# Side-chain swaps in a minibinder against a DUF1905 protein

The site on this DUF1905 domain-containing protein from Bacillota poses a problem of mixed chemistry. Nonpolar side chains on its strands and loops lie beside charged groups, so a binder has to cover the former without stripping the latter of water or a partner.

Target sequence: MKEKTYEFNAVIKKVEGIDGAYIEFPYDVKEEFNKGRVKVHATFDDFPYDGSLVRMKTSCHIIGIRKDIRAKIGKQAGDIIHVTIKERK

Starting binder, 94 residues: NKELTPEELKELSGPELLKQLNSGNPKIRDFVKAFKEMQLYYIDLIKKGKISLKRARKMMIDDLKSIYEGFKKVPGSEDLRAAIAKDLKKLKSQ

The predicted pose of the binder on its target:
Amino acid sequence: MKEKTYEFNAVIKKVEGIDGAYIEFPYDVKEEFNKGRVKVHATFDDFPYDGSLVRMKTSCHIIGIRKDIRAKIGKQAGDIIHVTIKERK
Amino acid sequence: NKELTPEELKELSGPELLKQLNSGNPKIRDFVKAFKEMQLYYIDLIKKGKISLKRARKMMIDDLKSIYEGFKKVPGSEDLRAAIAKDLKKLKSQ
Repeated sequence: MKEKTYEFNAVIKKVEGIDGAYIEFPYDVKEEFNKGRVKVHATFDDFPYDGSLVRMKTSCHIIGIRKDIRAKIGKQAGDIIHVTIKERK
Repeated sequence: NKELTPEELKELSGPELLKQLNSGNPKIRDFVKAFKEMQLYYIDLIKKGKISLKRARKMMIDDLKSIYEGFKKVPGSEDLRAAIAKDLKKLKSQ
């Protein structure tokens, strides 16, 4: 079965209380993957990052964007990035 | 339970935000293009039944708040931030 790659634009959001940031995944993760936590290969403005889609206190699943990656791509909270996401194992 | 049509979602950005396509700051122009594409993508997801209108509205409110804060440090962003505040007021009044 061919794995689906999700492609979308997203706003970088600030984590409350710490120097962290994330983006929201707009698809319903239970519907798309039939599980509550998904390991992914992501890109942020073509910069690669292996992380996870998780649901925290948010309405959508999210994926974090490390400070060093934000510095590398020249983006901060409030900026829009181009995201690709593909499930990994 | 008031639901927005796809056309109403398209108009949430309003003509004030679109006027920023004429900004002298290329960062603002590029942002407006990307934001419109993102909103059209949310509308497409609603049409396909992949997200609810309620979820899309909440995501747009959260997005606009983050955008407003991020542009506070950008010279010449006053008109953009005013347009965003107007859109937030409209979205929250529903």

Every structure and binding effect described here is computed, not measured.

In the starting model, binder helix 3 runs from target I80 across N9 to V11 and on to P26 and Y27. The following binder loop reaches target E32, and helix 4 returns past target C60, K13 and V11. Below, residues belong to the binder unless identified as the target's.

## Trial 1: I67R

I67, on helix 4, rests against target V11. The I67R swap probably leaves the binder holding the target less tightly, so the starting design stays. The variant has no reliable modelled pose. A likely reason is that arginine brings a charge to a nonpolar spot on the strand.

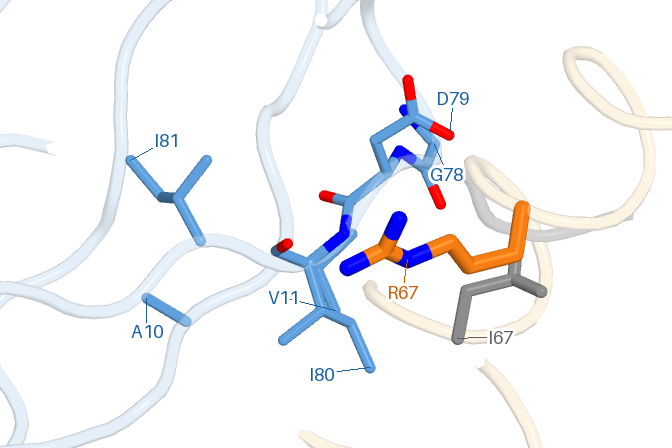
I67R, laid onto the earlier pose near target V11, G78 and I80, with the old side chain gray, the new one orange and target residues blue. Each close-up shows one of several predicted models, with close polar atoms joined by dashes; a bond that most other predictions lack is treated as absent in the text.

## Trial 2: F35Y/S66V

F35, on helix 3, lies against target I80, while S66, on helix 4, only grazes target V11, I12, K13 and G78. The predicted verdict on F35Y/S66V is strongly favorable, and both swaps are carried forward. Y35 keeps the contact with target I80, and V66 now sits against target V11 and K13. Valine plausibly covers this strand better than a small polar serine, although neither swap is tested alone.

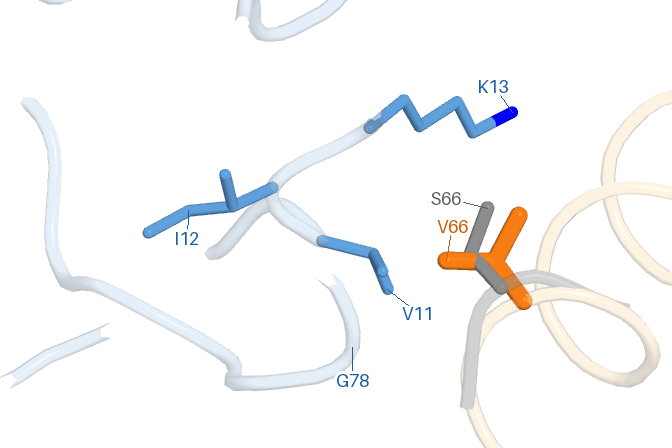
S66V beside target V11, I12, K13 and G78.

## Trial 3: A34H/D62I

A34, on helix 3, touches target I80 and has a backbone hydrogen bond with target N9. D62, on helix 4, brushes target K13. With A34H/D62I, the predicted hold is much looser, and the pair is dropped. No dependable pose emerges. Histidine may crowd the close approach that alanine allows, but D62I could also be responsible.

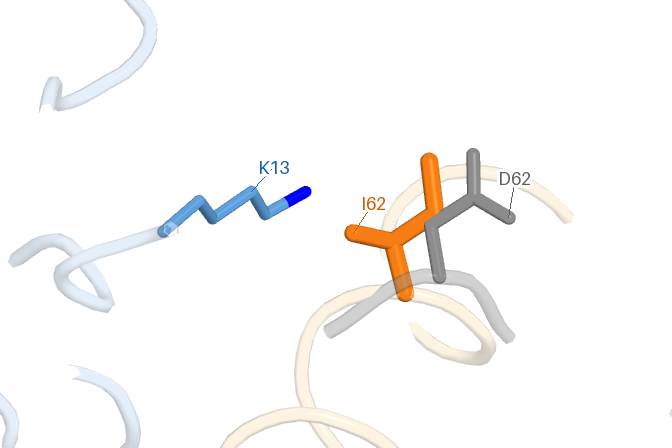
D62I, laid onto the earlier pose, beside target K13.

## Trial 4: R55E/D62S

On helix 4, R55 hydrogen-bonds to the backbone of target S59, and D62 lies at the edge of target K13. The R55E/D62S binder is predicted to underperform the best design so far. S62 gains a hydrogen bond to target K13, but E55 has no lasting contact. Glutamate cannot replace arginine as a hydrogen-bond donor, which may outweigh the gain.

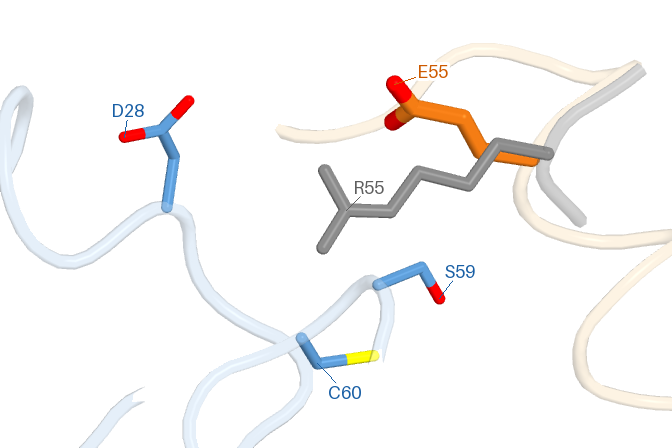
R55E near target D28, S59 and C60.

## Trial 5: M59Y

M59, on helix 4, nestles against target P26 and C60. In the prediction, M59Y seems to hurt badly, and methionine stays. The variant cannot be placed with confidence. A broad, rigid ring may not fit where a flexible chain adapts to the target's loops.

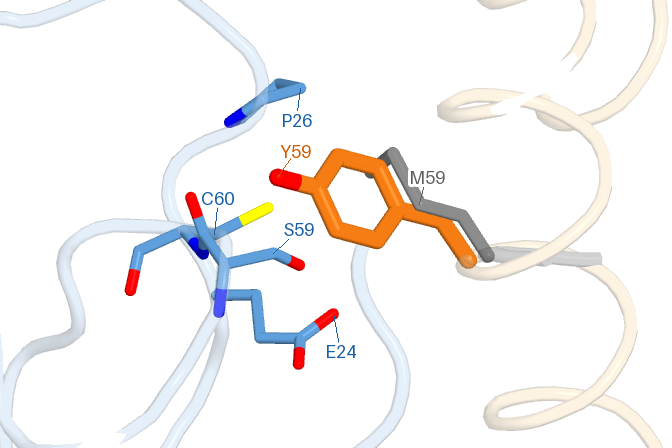
M59Y, laid onto the earlier pose, among target E24, P26, S59 and C60.

## Trial 6: K50R

K50, in the loop, forms a salt bridge with target E32. K50R is expected to leave the binder less tightly bound and is set aside. R50 keeps the bridge but also comes close to target K4, so repulsion between positive charges is a plausible cost.

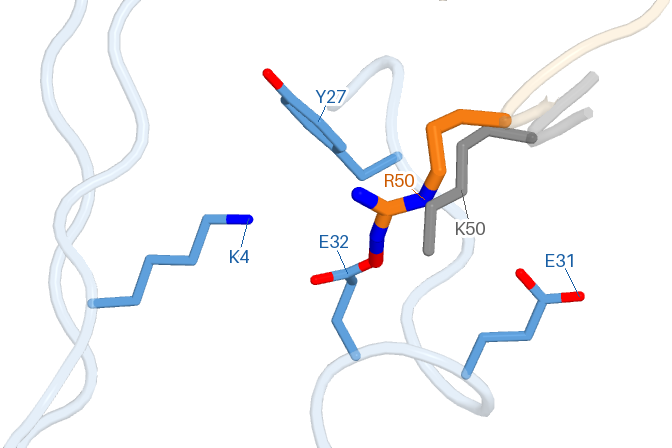
K50R near target K4, E31 and E32.

## Trial 7: E37Q/D63E

E37, on helix 3, hydrogen-bonds to target N9. D63, on helix 4, touches target V11 and pairs with target K13, close to the like charge of target E24. For E37Q/D63E, the computed verdict is strongly unfavorable, and the pair is not kept. Without a trustworthy pose, the contacts cannot show which swap is at fault.

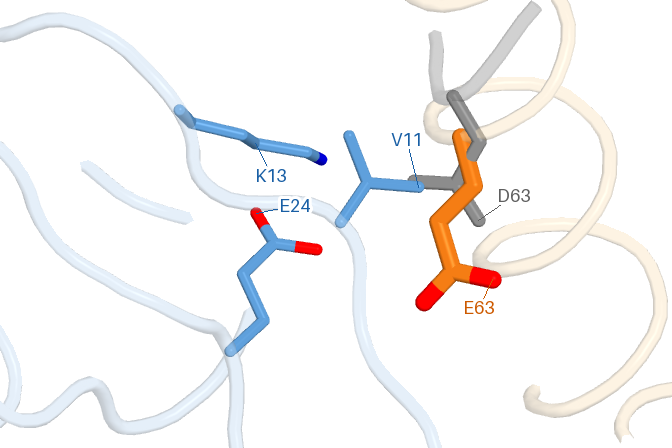
D63E beside target V11, K13 and E24.

## Trial 8: E37Q

E37, the hydrogen-bond partner of target N9, now changes alone. With E37Q the predicted hold is tighter, and this becomes the best design so far. Q37 lies against target N9 instead of hydrogen-bonding to it, and a neutral amide may be cheaper to bury than a carboxylate. The result also implicates D63E in trial 7, perhaps because a longer acid fits poorly between target K13 and E24.

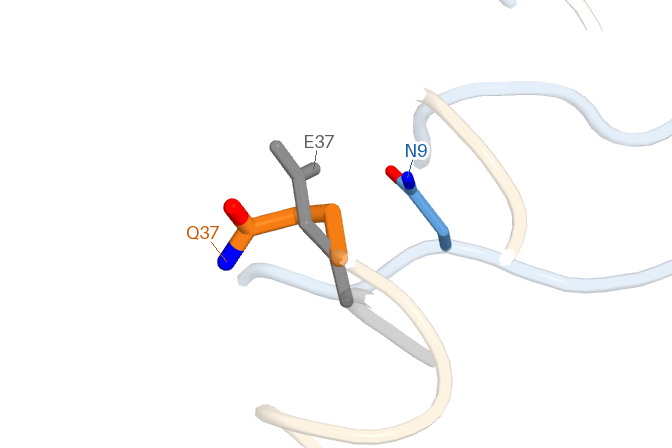
E37Q beside target N9.

## Trial 9: Y41T/I51K

Y41, on helix 3, now lies across target E7, F8 and N9, while loop residue I51 skims target P26. The Y41T/I51K binder is predicted to outperform the best design so far and replaces it. T41 settles against target P26, and K51 hydrogen-bonds to that proline's backbone, although M59 loses contact with it. The pair may anchor this target loop better, but their contributions cannot be separated.

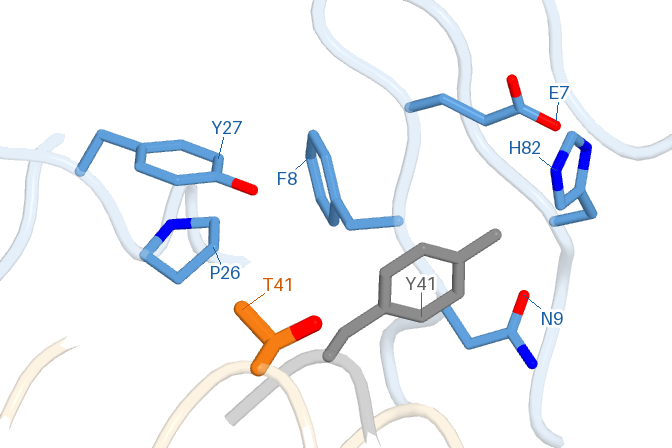
Y41T among target E7, F8, N9, P26 and Y27.

## Trial 10: K51P/V66Y

K51 bonds to the backbone of target P26, and V66 at this stage rests on target K13. K51P/V66Y seems to hurt predicted binding greatly and is dropped. P51 makes no steady contact, while Y66 touches target K13 and K14 and bonds to the latter's backbone. Y42 replaces T41 on target P26, and Q37 leaves target N9. Proline's inability to donate a hydrogen bond may contribute.

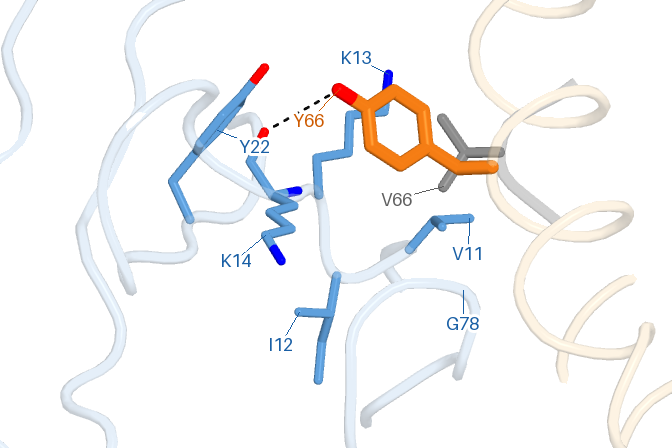
V66Y near target V11, K13 and K14.

## Trial 11: K50G/D63S

K50 now pairs with target E31 and E32, and D63 with target K13. K50G/D63S probably leaves the binder far less tightly bound, so neither swap is kept. Both positions lose their salt bridges, and the pose shifts: K48 takes over target E32, while Y35 leaves target I80. The original charge pairs may keep the helices in register.

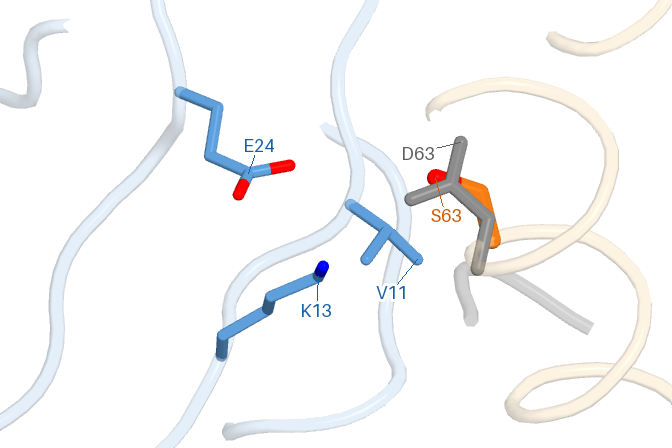
D63S beside target V11, K13 and E24.

## Trial 12: A34D

A34 sits against target I80, with a backbone hydrogen bond to target N9. The predicted verdict on A34D is unfavorable, and alanine stays. D34 retains both interactions, so the contacts do not explain the loss. One possibility is the cost of placing a charge beside an isoleucine.

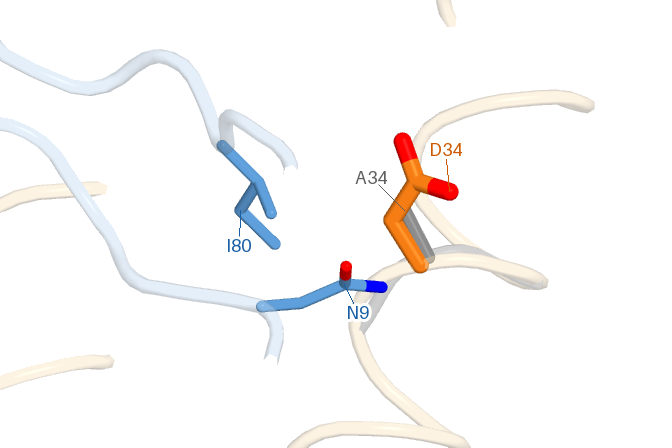
A34D beside target N9 and I80.

## Trial 13: L45M/K50Y

L45, on helix 3, covers target P26 and Y27, and K50 bridges to target E31 and E32. With L45M/K50Y, the modelled hold is much looser, and the pair is rejected. M45 keeps leucine's partners, but Y50 only brushes the acids. Q37 also loses target N9, and M38 loses target V11. The missing positive charge is a likely cause, though L45M may contribute.

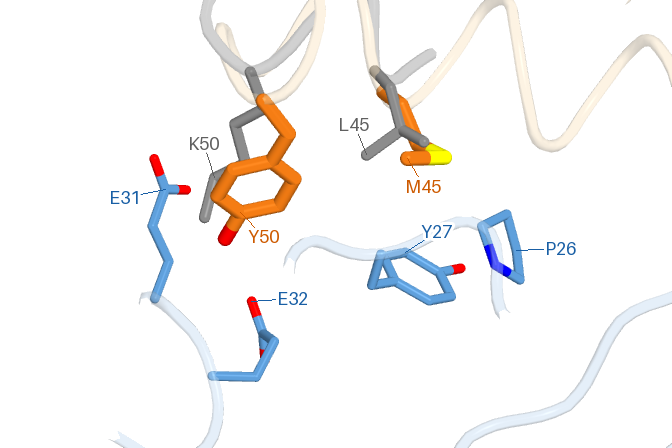
L45M/K50Y near target P26, Y27, E31 and E32.

## Trial 14: I67A

I67 leans on target V11. The I67A binder is predicted to underperform the best design so far. A67 only just reaches target G78, while Q37 and T41 lose target N9 and P26, respectively. V66 regains target V11 and K27 pairs with target D79, but these gains apparently do not replace isoleucine's nonpolar bulk.

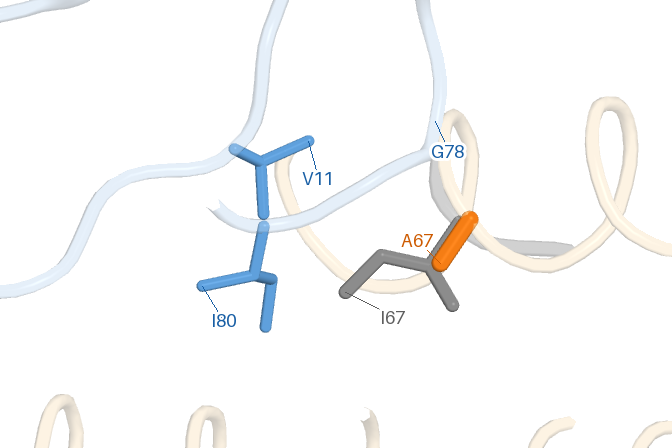
I67A near target V11, G78 and I80.

## Trial 15: K50N/I67S

K50 pairs with target E31 and E32, and I67 covers target V11. K50N/I67S seems to hurt predicted binding and is not kept. N50 hydrogen-bonds to target E31, and S67 to the backbone of target G78, while Q37 and T41 again lose their contacts. These new bonds are probably a poor trade for salt bridges and nonpolar burial.

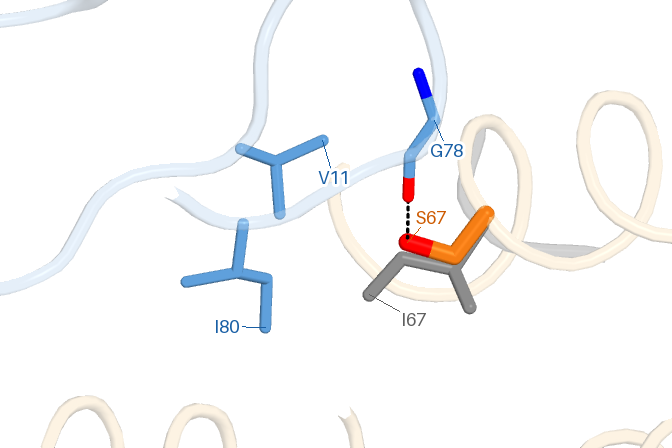
I67S near target V11, G78 and I80.

## Trial 16: M38L/I67Y

M38, on helix 3, spans target N9, A10, V11 and I80, and I67 also meets target V11. M38L/I67Y is expected to leave the binder far less tightly bound and is dropped. Y67 reaches target V11 and I80, but L38 merely grazes target N9, and A34, Y35 and Q37 each lose an interaction. Leucine may lack methionine's reach, or tyrosine may displace helix 3.

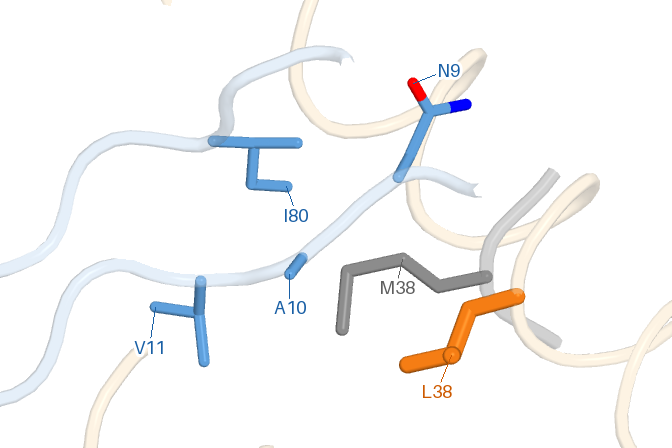
M38L among target N9, A10, V11 and I80.

## Trial 17: T41W/D63L

T41 touches target P26, and D63 engages target V11 and K13. The computed verdict on T41W/D63L is strongly unfavorable, so both are discarded. In a shifted pose, W41 covers target P26 and Y27, and L63 meets target I80, which A34 and Y35 lose. The lost salt bridge, the bulky tryptophan or both could drive the shift.

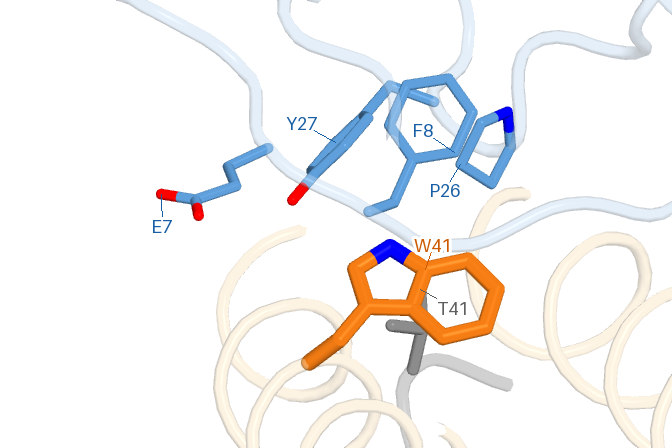
T41W near target E7, F8, P26 and Y27.

## Trial 18: A34S/V66L

A34 contacts target N9 and I80, and V66 lies on target K13. With A34S/V66L, the predicted hold is much looser, and neither swap is retained. S34 keeps alanine's contacts, L66 touches target V11 and K13, and Q37 loses target N9. These modest changes do not account for so large a drop.

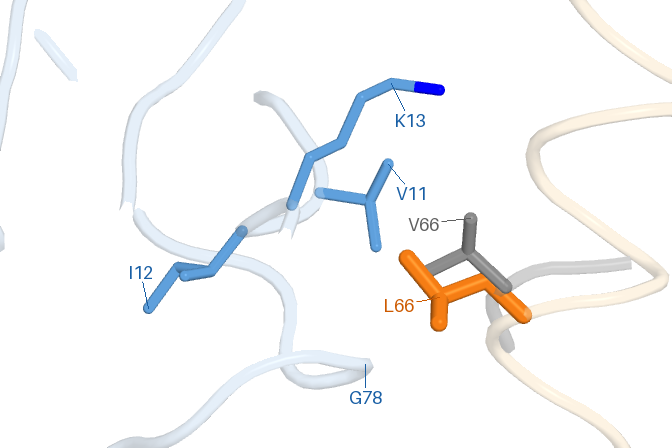
V66L beside target V11, I12, K13 and G78.

## Trial 19: D63I/I67Y

D63 and I67 both touch target V11, and D63 also pairs with target K13. The D63I/I67Y binder is predicted to fall far short of the best design so far. The pose shifts, with both new side chains on target I80 in place of F31, A34 and Y35. Without the salt bridge, the more nonpolar helix 4 may compete for the patch that helix 3 occupied.

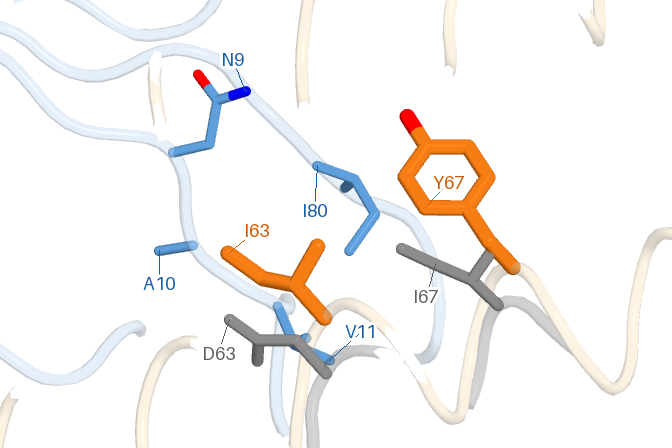
D63I/I67Y near target N9, A10, V11 and I80, with the old binder laid onto the new pose.

## The best design and what the target favors

The best design overall comes from trial 9 and carries F35Y/E37Q/Y41T/I51K/S66V. It ranks far above the start in predicted binding, and its interface is modelled with confidence.

Final sequence: NKELTPEELKELSGPELLKQLNSGNPKIRDFVKAYKQMQLTYIDLIKKGKKSLKRARKMMIDDLKVIYEGFKKVPGSEDLRAAIAKDLKKLKSQ

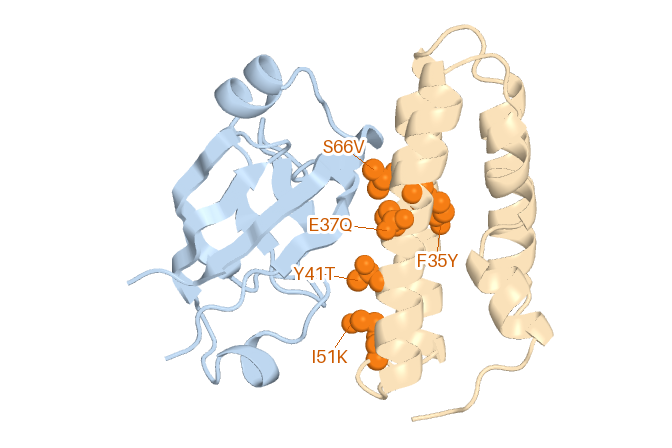
The final complex, with the target pale blue, the binder pale orange and side chains that differ from the start as orange spheres.

The predictions favor a largely nonpolar center over the target's strands. F31, a small A34 and Y35 gather around target I80, a flexible M38 stretches across target N9 to V11, and the branched V66 and I67 cover target K13 and V11. Neutral glutamine is preferred to glutamate at position 37. On the target's loops, T41 and L45 cover P26 and a flexible M59 meets C60, while binder K51 donates a hydrogen bond to the backbone of target P26.

Around this center, the predictions favor matched charges of suitable size: lysine at 50 for target E31 and E32, and aspartate at 63 for target K13. Single swaps argue against an acid at 34, tyrosine at 59, arginine at 50, and arginine or alanine at 67. Paired swaps suggest, less directly, avoiding loss of charge at 50 or 63 and extra bulk at 34, 41, 66 or 67, even where the larger side chain gains contacts.